The target is an acyl carrier protein from Streptosporangiales, one of the small proteins that shuttle growing acyl chains between enzymes. The binding site lies mostly on its helices, and the binder is a 122-residue nanobody. Every effect on binding described here, like every structure, is predicted by computer rather than measured.

Target sequence: MSGPVDVERVVHQIICDILGQTPDELGTEQPLAAHGWDSLASLEGLAVLESELGVALDLRAFHAAHTVRQMADLVAGELTLKANTR

Starting nanobody: QVQLQESGGGLVQAGGSLRLSCAASGNIGGDNVSGWYRQAPGKEREFVAGIDDDGRTVYADSVKGRFTISRDNAKNTVYLQMNSLKPEDTAVYYCAVLDLDEYSDPDDDEYWGQGTQVTVSS

Backbone model:
Amino acid sequence: MSGPVDVERVVHQIICDILGQTPDELGTEQPLAAHGWDSLASLEGLAVLESELGVALDLRAFHAAHTVRQMADLVAGELTLKANTR
Amino acid sequence: QVQLQESGGGLVQAGGSLRLSCAASGNIGGDNVSGWYRQAPGKEREFVAGIDDDGRTVYADSVKGRFTISRDNAKNTVYLQMNSLKPEDTAVYYCAVLDLDEYSDPDDDEYWGQGTQVTVSS
């Protein structure tokens, strides 16, 4: 796939897979807690996102994210920092 | 406020068992989640298992049926029972605790152990 990764799309799919839901069932700005996301999901999701996207995420910040959009913003921020460090 | 001390790692033959312990010193709030992660050299950190304060658990697919996470609240200790170990399980295992209680200090709600080495020989 060429160019920048569509971070939100990738994160959205990963989070849906963890929850056992389809992207049609979970909007990127909807509260994850309403879809069964909890602290255990945060522990698992952290590692899956780090592995799939090659980033290091802070568990505290990741758990504080309430929506797919917010999680994607954290990942995009880390990808930008990684690209800027040599 | 909270310090985590891991133990139980070591060298074991494939097919063997180990039990890891993660003992917390200090008061972990009543609303918390604990987990085990592992990292092999040259690889990304991998989630292994988690347990919340209600005793609900989650496992990575690679360890389901072989590993069991448990908690003893009286001892402030989380365990990882590892059975049917494979060379692929060789890694440094880290415990983590996220304190979700009403404390407002974000710098005191996430704790990690220093890691314990598990080596599974073929």

Numbering runs sequentially along each chain, with no antibody scheme applied. The target site combines a hydrophobic patch (L40, L43, L46, L59) with polar S39 and H63, acidic D38, E44, E50 and D58, and basic R60. Each design makes one mutation in the template, the best nanobody so far, and is compared with it.

Q: What does R56W, in CDR2, do to the starting nanobody?

A: Predicted binding is much weaker. The arginine forms a salt bridge with target D38, which neutral tryptophan cannot replace. That may contribute, but the mutant has no reliable modelled placement to confirm it.

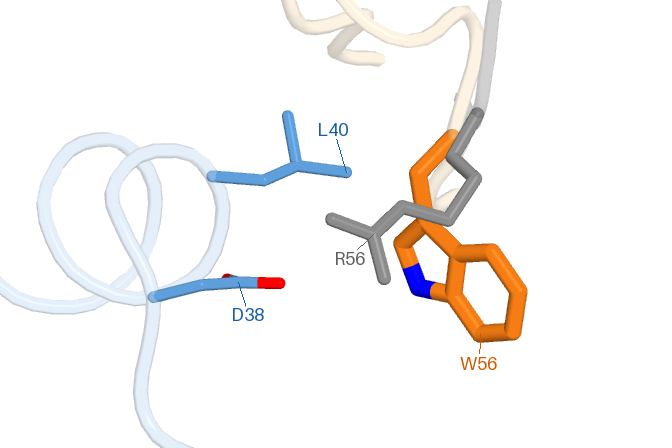
R56W near target D38 and L40, with the old side chain gray, the new one orange and target residues blue. These views use one predicted model apiece and draw its polar contacts as dashes; the text goes by what most predictions agree on, which may be fewer bonds.

Q: How does D52R, a charge reversal in CDR2, fare?

A: It underperforms in silico. The aspartate rests against target L40. With the longer, positive arginine, the complex cannot be modelled confidently, so the cause is unclear.

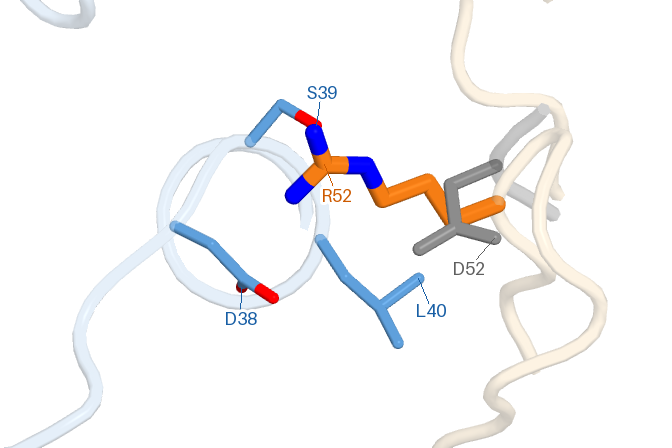
D52R beside target D38, S39 and L40.

Q: What happens when V33I adds a carbon in CDR1?

A: Predicted binding is about the same, and the template stays. Valine touches target S39, L40 and L43, while isoleucine trades L40 for H63. Elsewhere, binder R45 gains a hydrogen bond to the target backbone and binder Y37 loses one, so the changes may cancel.

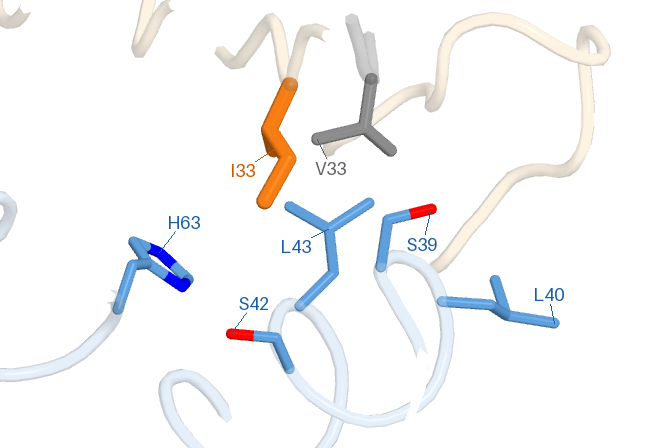
V33I among target S39, L40, L43 and H63.

Q: And V33W, an aromatic residue at the same position?

A: Here predicted binding is weaker. Valine's place against target S39, L40 and L43 may be too tight for a double ring, although the mutant's own contacts are too uncertain to read.

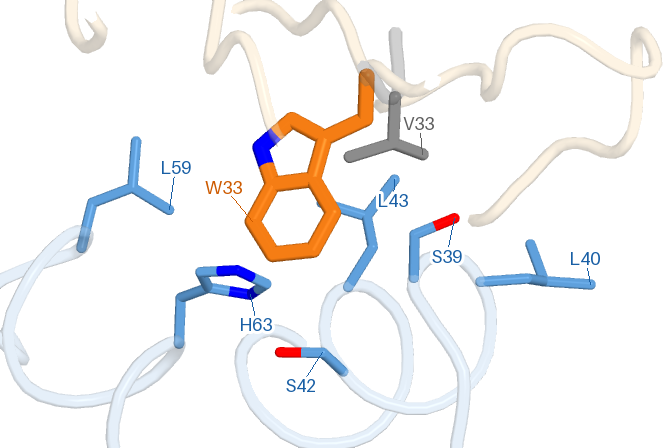
V33W with target S39, L40, L43, L59 and H63.

Q: What comes of D109E in CDR3?

A: The design underperforms the template in silico. The aspartate lies against target R60. Glutamate keeps the charge and adds a carbon, hinting that length matters, but no dependable bound structure emerges.

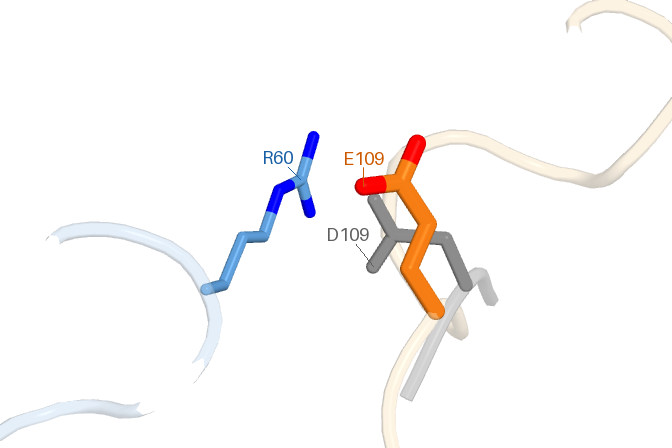
D109E next to target R60.

Q: How does D52Y affect the design?

A: It makes predicted binding much weaker. A large aromatic ring replaces the small CDR2 acid beside target L40. Tyrosine can pack well against leucine in general, yet this mutant finds no convincing position on the target.

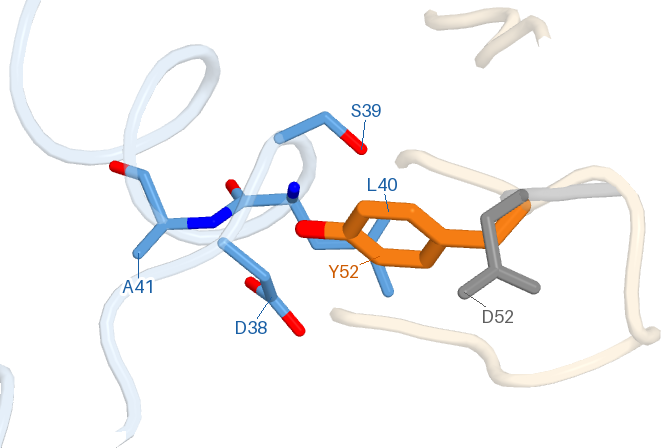
D52Y, overlaid on the template's pose, near target D38, S39, L40 and A41.

Q: What does the added methyl group of G35A do in CDR1?

A: The design ties with the template in silico and is not kept. Glycine only grazes target L43, and alanine makes no consistent contact. Binder Y37 loses its hold on target L43 while other contacts form, with no apparent net benefit.

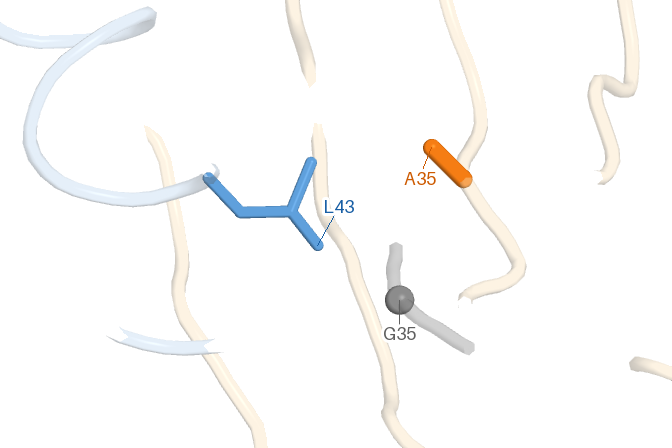
G35A near target L43.

Q: What about V33S, which puts a hydroxyl in CDR1?

A: Predicted binding is stronger, and this becomes the template. Serine exchanges valine's packing against target S39, L40 and L43 for a hydrogen bond to S39. Binder W112, in the framework, also meets target L46. A small polar partner for the target's serine appears more useful here than hydrophobic bulk.

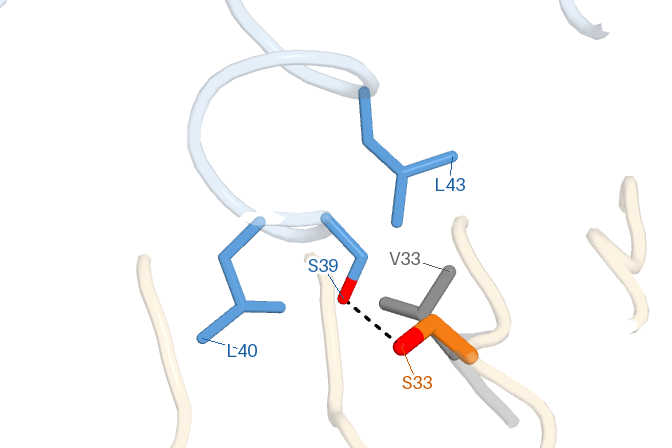
V33S beside target S39, L40 and L43.

Q: With S33 in the template, how does D52R perform?

A: It underperforms in silico. The CDR2 arginine keeps the contact with target L40 and adds a salt bridge to target D38. Those contacts look favorable and do not explain the decline.

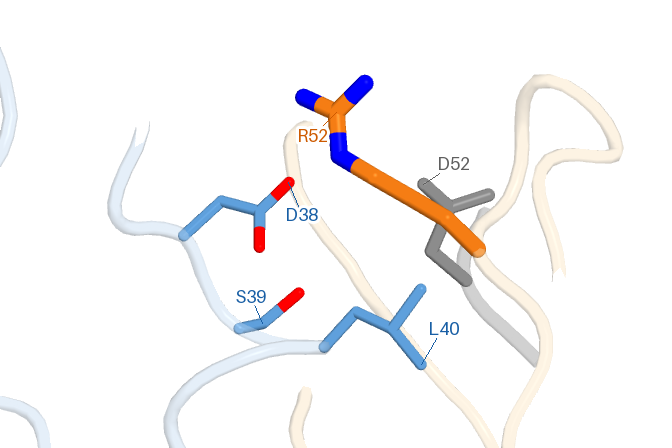
D52R with target D38, S39 and L40.

Q: What follows from removing a CDR1 side chain with S34G?

A: Predicted binding weakens. Both serine and glycine merely brush target L43, so direct contact offers no explanation. Glycine's flexibility might unsettle the backbone next to binder S33.

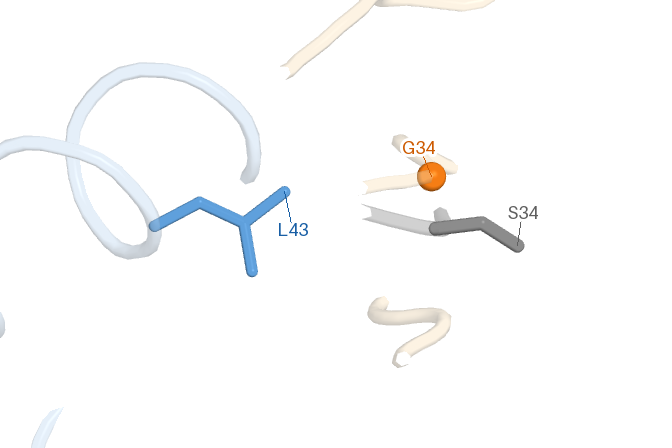
S34G near target L43.

Q: How does the hydrophobic mutation D52I fare in CDR2?

A: It underperforms by a wide margin in silico. Isoleucine might seem a natural partner for target L40, which the aspartate touches, but the mutant cannot be placed reliably. A neighboring leucine is evidently a poor guide to what this position needs.

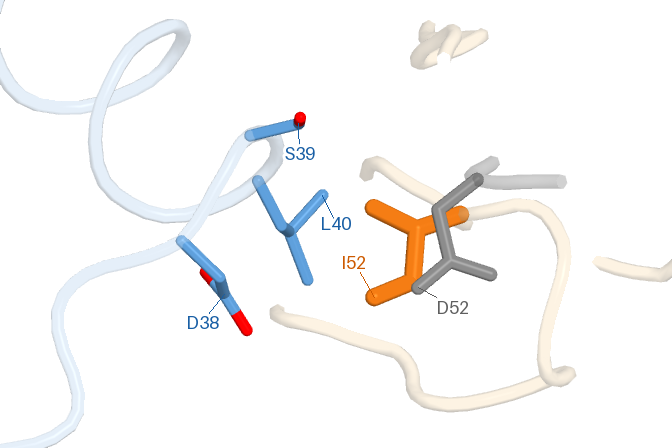
D52I beside target D38, S39 and L40.

Q: What does L98M change in CDR3?

A: Predicted binding is weaker. Methionine touches target S39, L59 and H63 just as leucine does, and binder R56 even gains contact with target L40. The contacts leave the loss unexplained, though holding a more flexible side chain still may carry a cost.

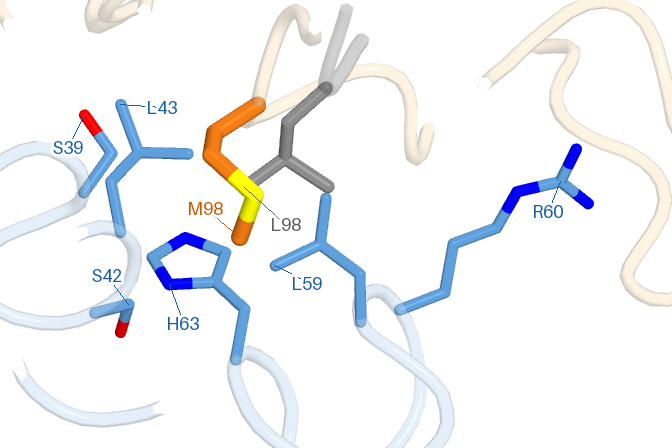
L98M among target S39, L43, L59, R60 and H63.

Q: What happens when V58R adds a positive charge to CDR2?

A: It outperforms the template in silico and is carried forward with V33S. Valine reaches only target L40, whereas arginine lies along target L40, A41 and E44 and forms a salt bridge with that glutamate. Its long stem and charged tip seem to suit this boundary between hydrophobic and acidic surface. Binder R56 loses its bridge to target D38, so that pairing is dispensable in this design.

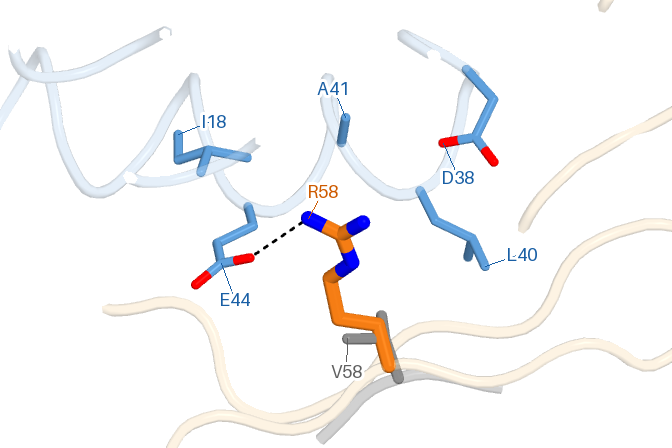
V58R with target D38, L40, A41 and E44.

Q: How does S33T compare in CDR1?

A: Predicted binding is essentially unchanged, so serine stays. Threonine keeps the hydrogen bond to target S39 and adds packing against target S39, L40 and L43. This suggests that the shared hydroxyl matters more than the extra contact.

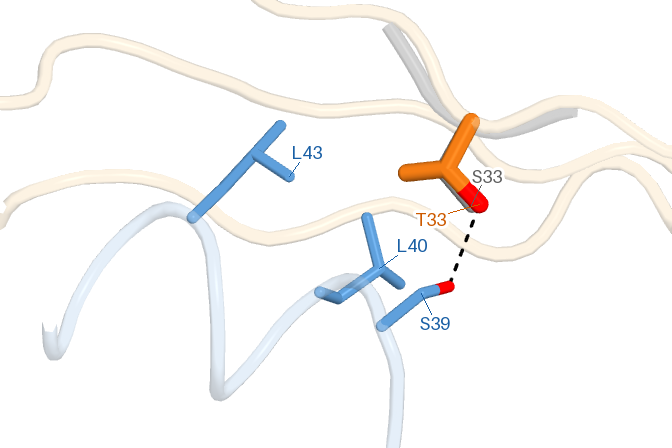
S33T beside target S39, L40 and L43.

Q: What does D52R do now that CDR2 also carries R58?

A: Predicted binding is much weaker. The aspartate sits near the like charge of target D38, and arginine turns that into a salt bridge. However, it leaves target L40, and binder W112 loses target L46. Other contacts appear, so the reason for so large a drop is uncertain.

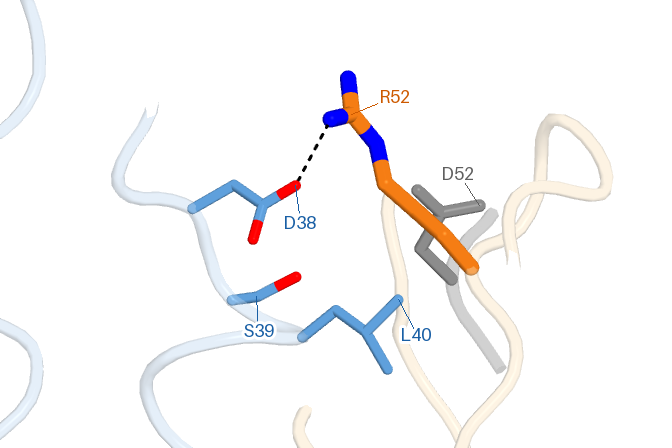
D52R near target D38, S39 and L40.

Q: And D52A, which makes the same position small and neutral?

A: This design heavily underperforms in silico. Alanine still touches target L40 and removes the apparent repulsion with target D38. Binder S33 gains contacts, while binder L98 and W112 lose target R60 and L46, respectively. The aspartate may help set the loop's shape or the nanobody's orientation.

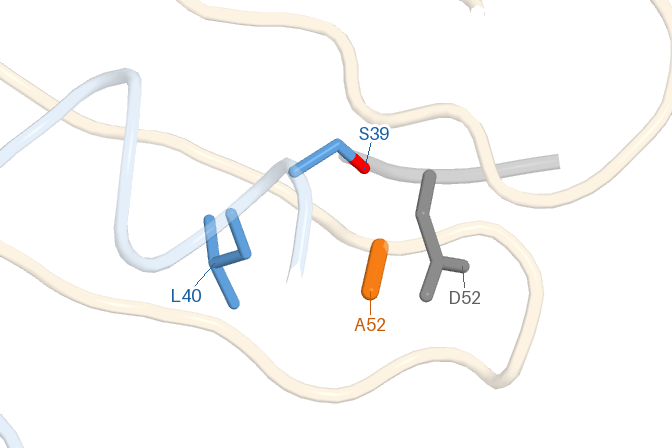
D52A beside target S39 and L40.

Q: What is the effect of S33D, an acid in CDR1?

A: Predicted binding weakens sharply. The hydrogen bond to target S39 survives, but binder Y37 and L98 lose their packing against target L43 and L59, respectively. A charge is probably costly so close to the hydrophobic patch, where it must shed water.

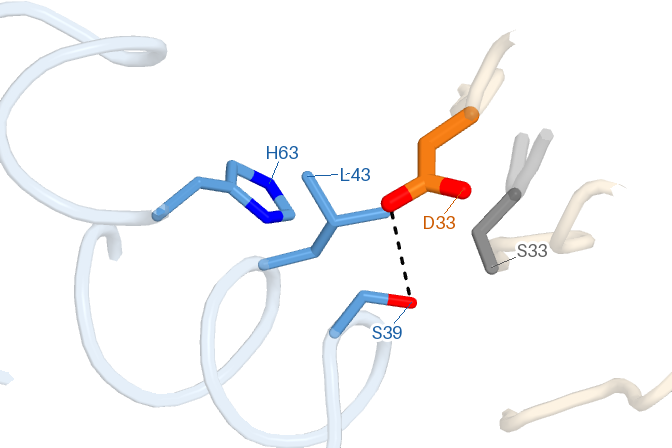
S33D with target S39, L43 and H63.

Q: How does E110S, which removes an acid from CDR3, turn out?

A: Predicted binding is stronger, and the mutation joins the template. By this stage the glutamate has no stable contact with the target, whereas serine settles against target L59. Losing the charge may also help, since in the starting design the glutamate lies near target D58.

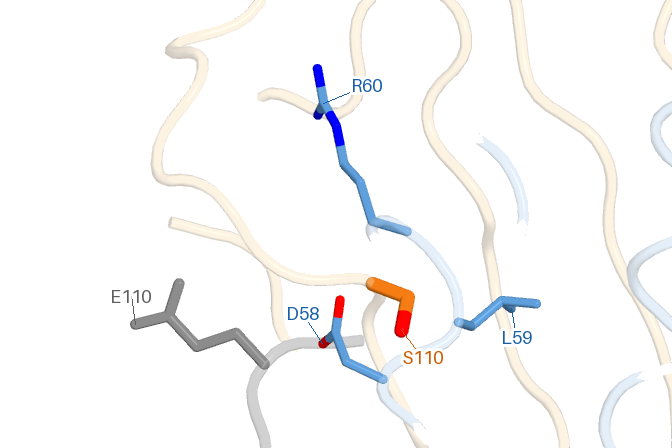
E110S near target D58, L59 and R60, with the previous binder overlaid on the new pose.

Q: With S110 in the template, what does D52R do in CDR2?

A: It underperforms greatly in silico. Arginine bridges to target D38 and retains the contact with target L40, while binder L100 shifts from target S39 to H63. Once again, an attractive charge pair comes with a loss that the contacts do not account for.

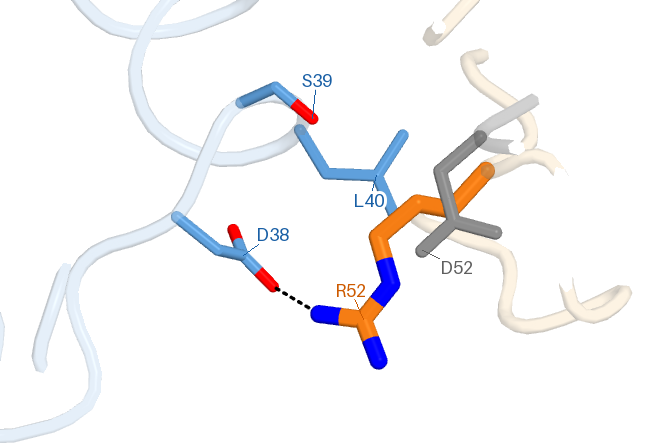
D52R alongside target D38, S39 and L40.

The best design overall carries V33S, V58R and E110S. Its predicted binding is much stronger than the starting nanobody's, and its interface is modelled with confidence.

Final nanobody: QVQLQESGGGLVQAGGSLRLSCAASGNIGGDNSSGWYRQAPGKEREFVAGIDDDGRTRYADSVKGRFTISRDNAKNTVYLQMNSLKPEDTAVYYCAVLDLDEYSDPDDDSYWGQGTQVTVSS

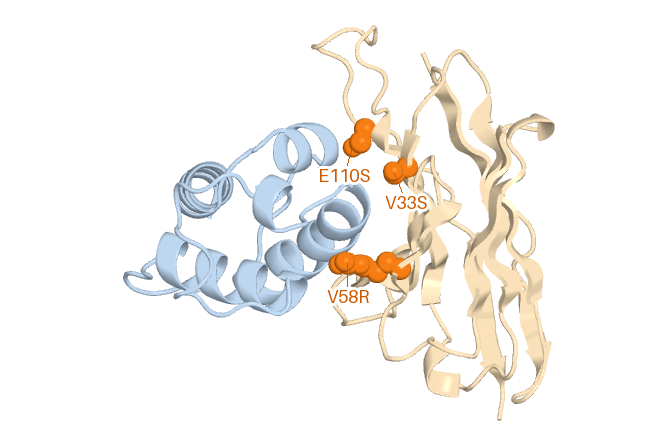
The final complex, with the target pale blue, the binder pale orange and the side chains from V33S, V58R and E110S as orange spheres.

Against this target, the predictions favor a binder that covers the leucines with aromatic and aliphatic side chains. Framework Y37 and F47 cover target L43, framework W112 meets target L46, and CDR3 L98 lies against target L59, R60 and H63. Of these binder positions, only 98 is varied here, and leucine is preferred to methionine. Around that core, binder R58 pairs with target E44, and the unchanged binder R45 with target E50. Binder position 33 does best with a small, neutral hydroxyl, from serine or threonine, to hydrogen-bond with target S39, and position 110 does better with serine than glutamate.

The predictions disfavor tryptophan or aspartate at binder position 33 and glycine at 34, along with tryptophan at 56 and glutamate at 109 in the starting nanobody. Most consistently, they favor keeping binder D52 despite the like charge of target D38 nearby: arginine, tyrosine, isoleucine and alanine all weaken predicted binding there.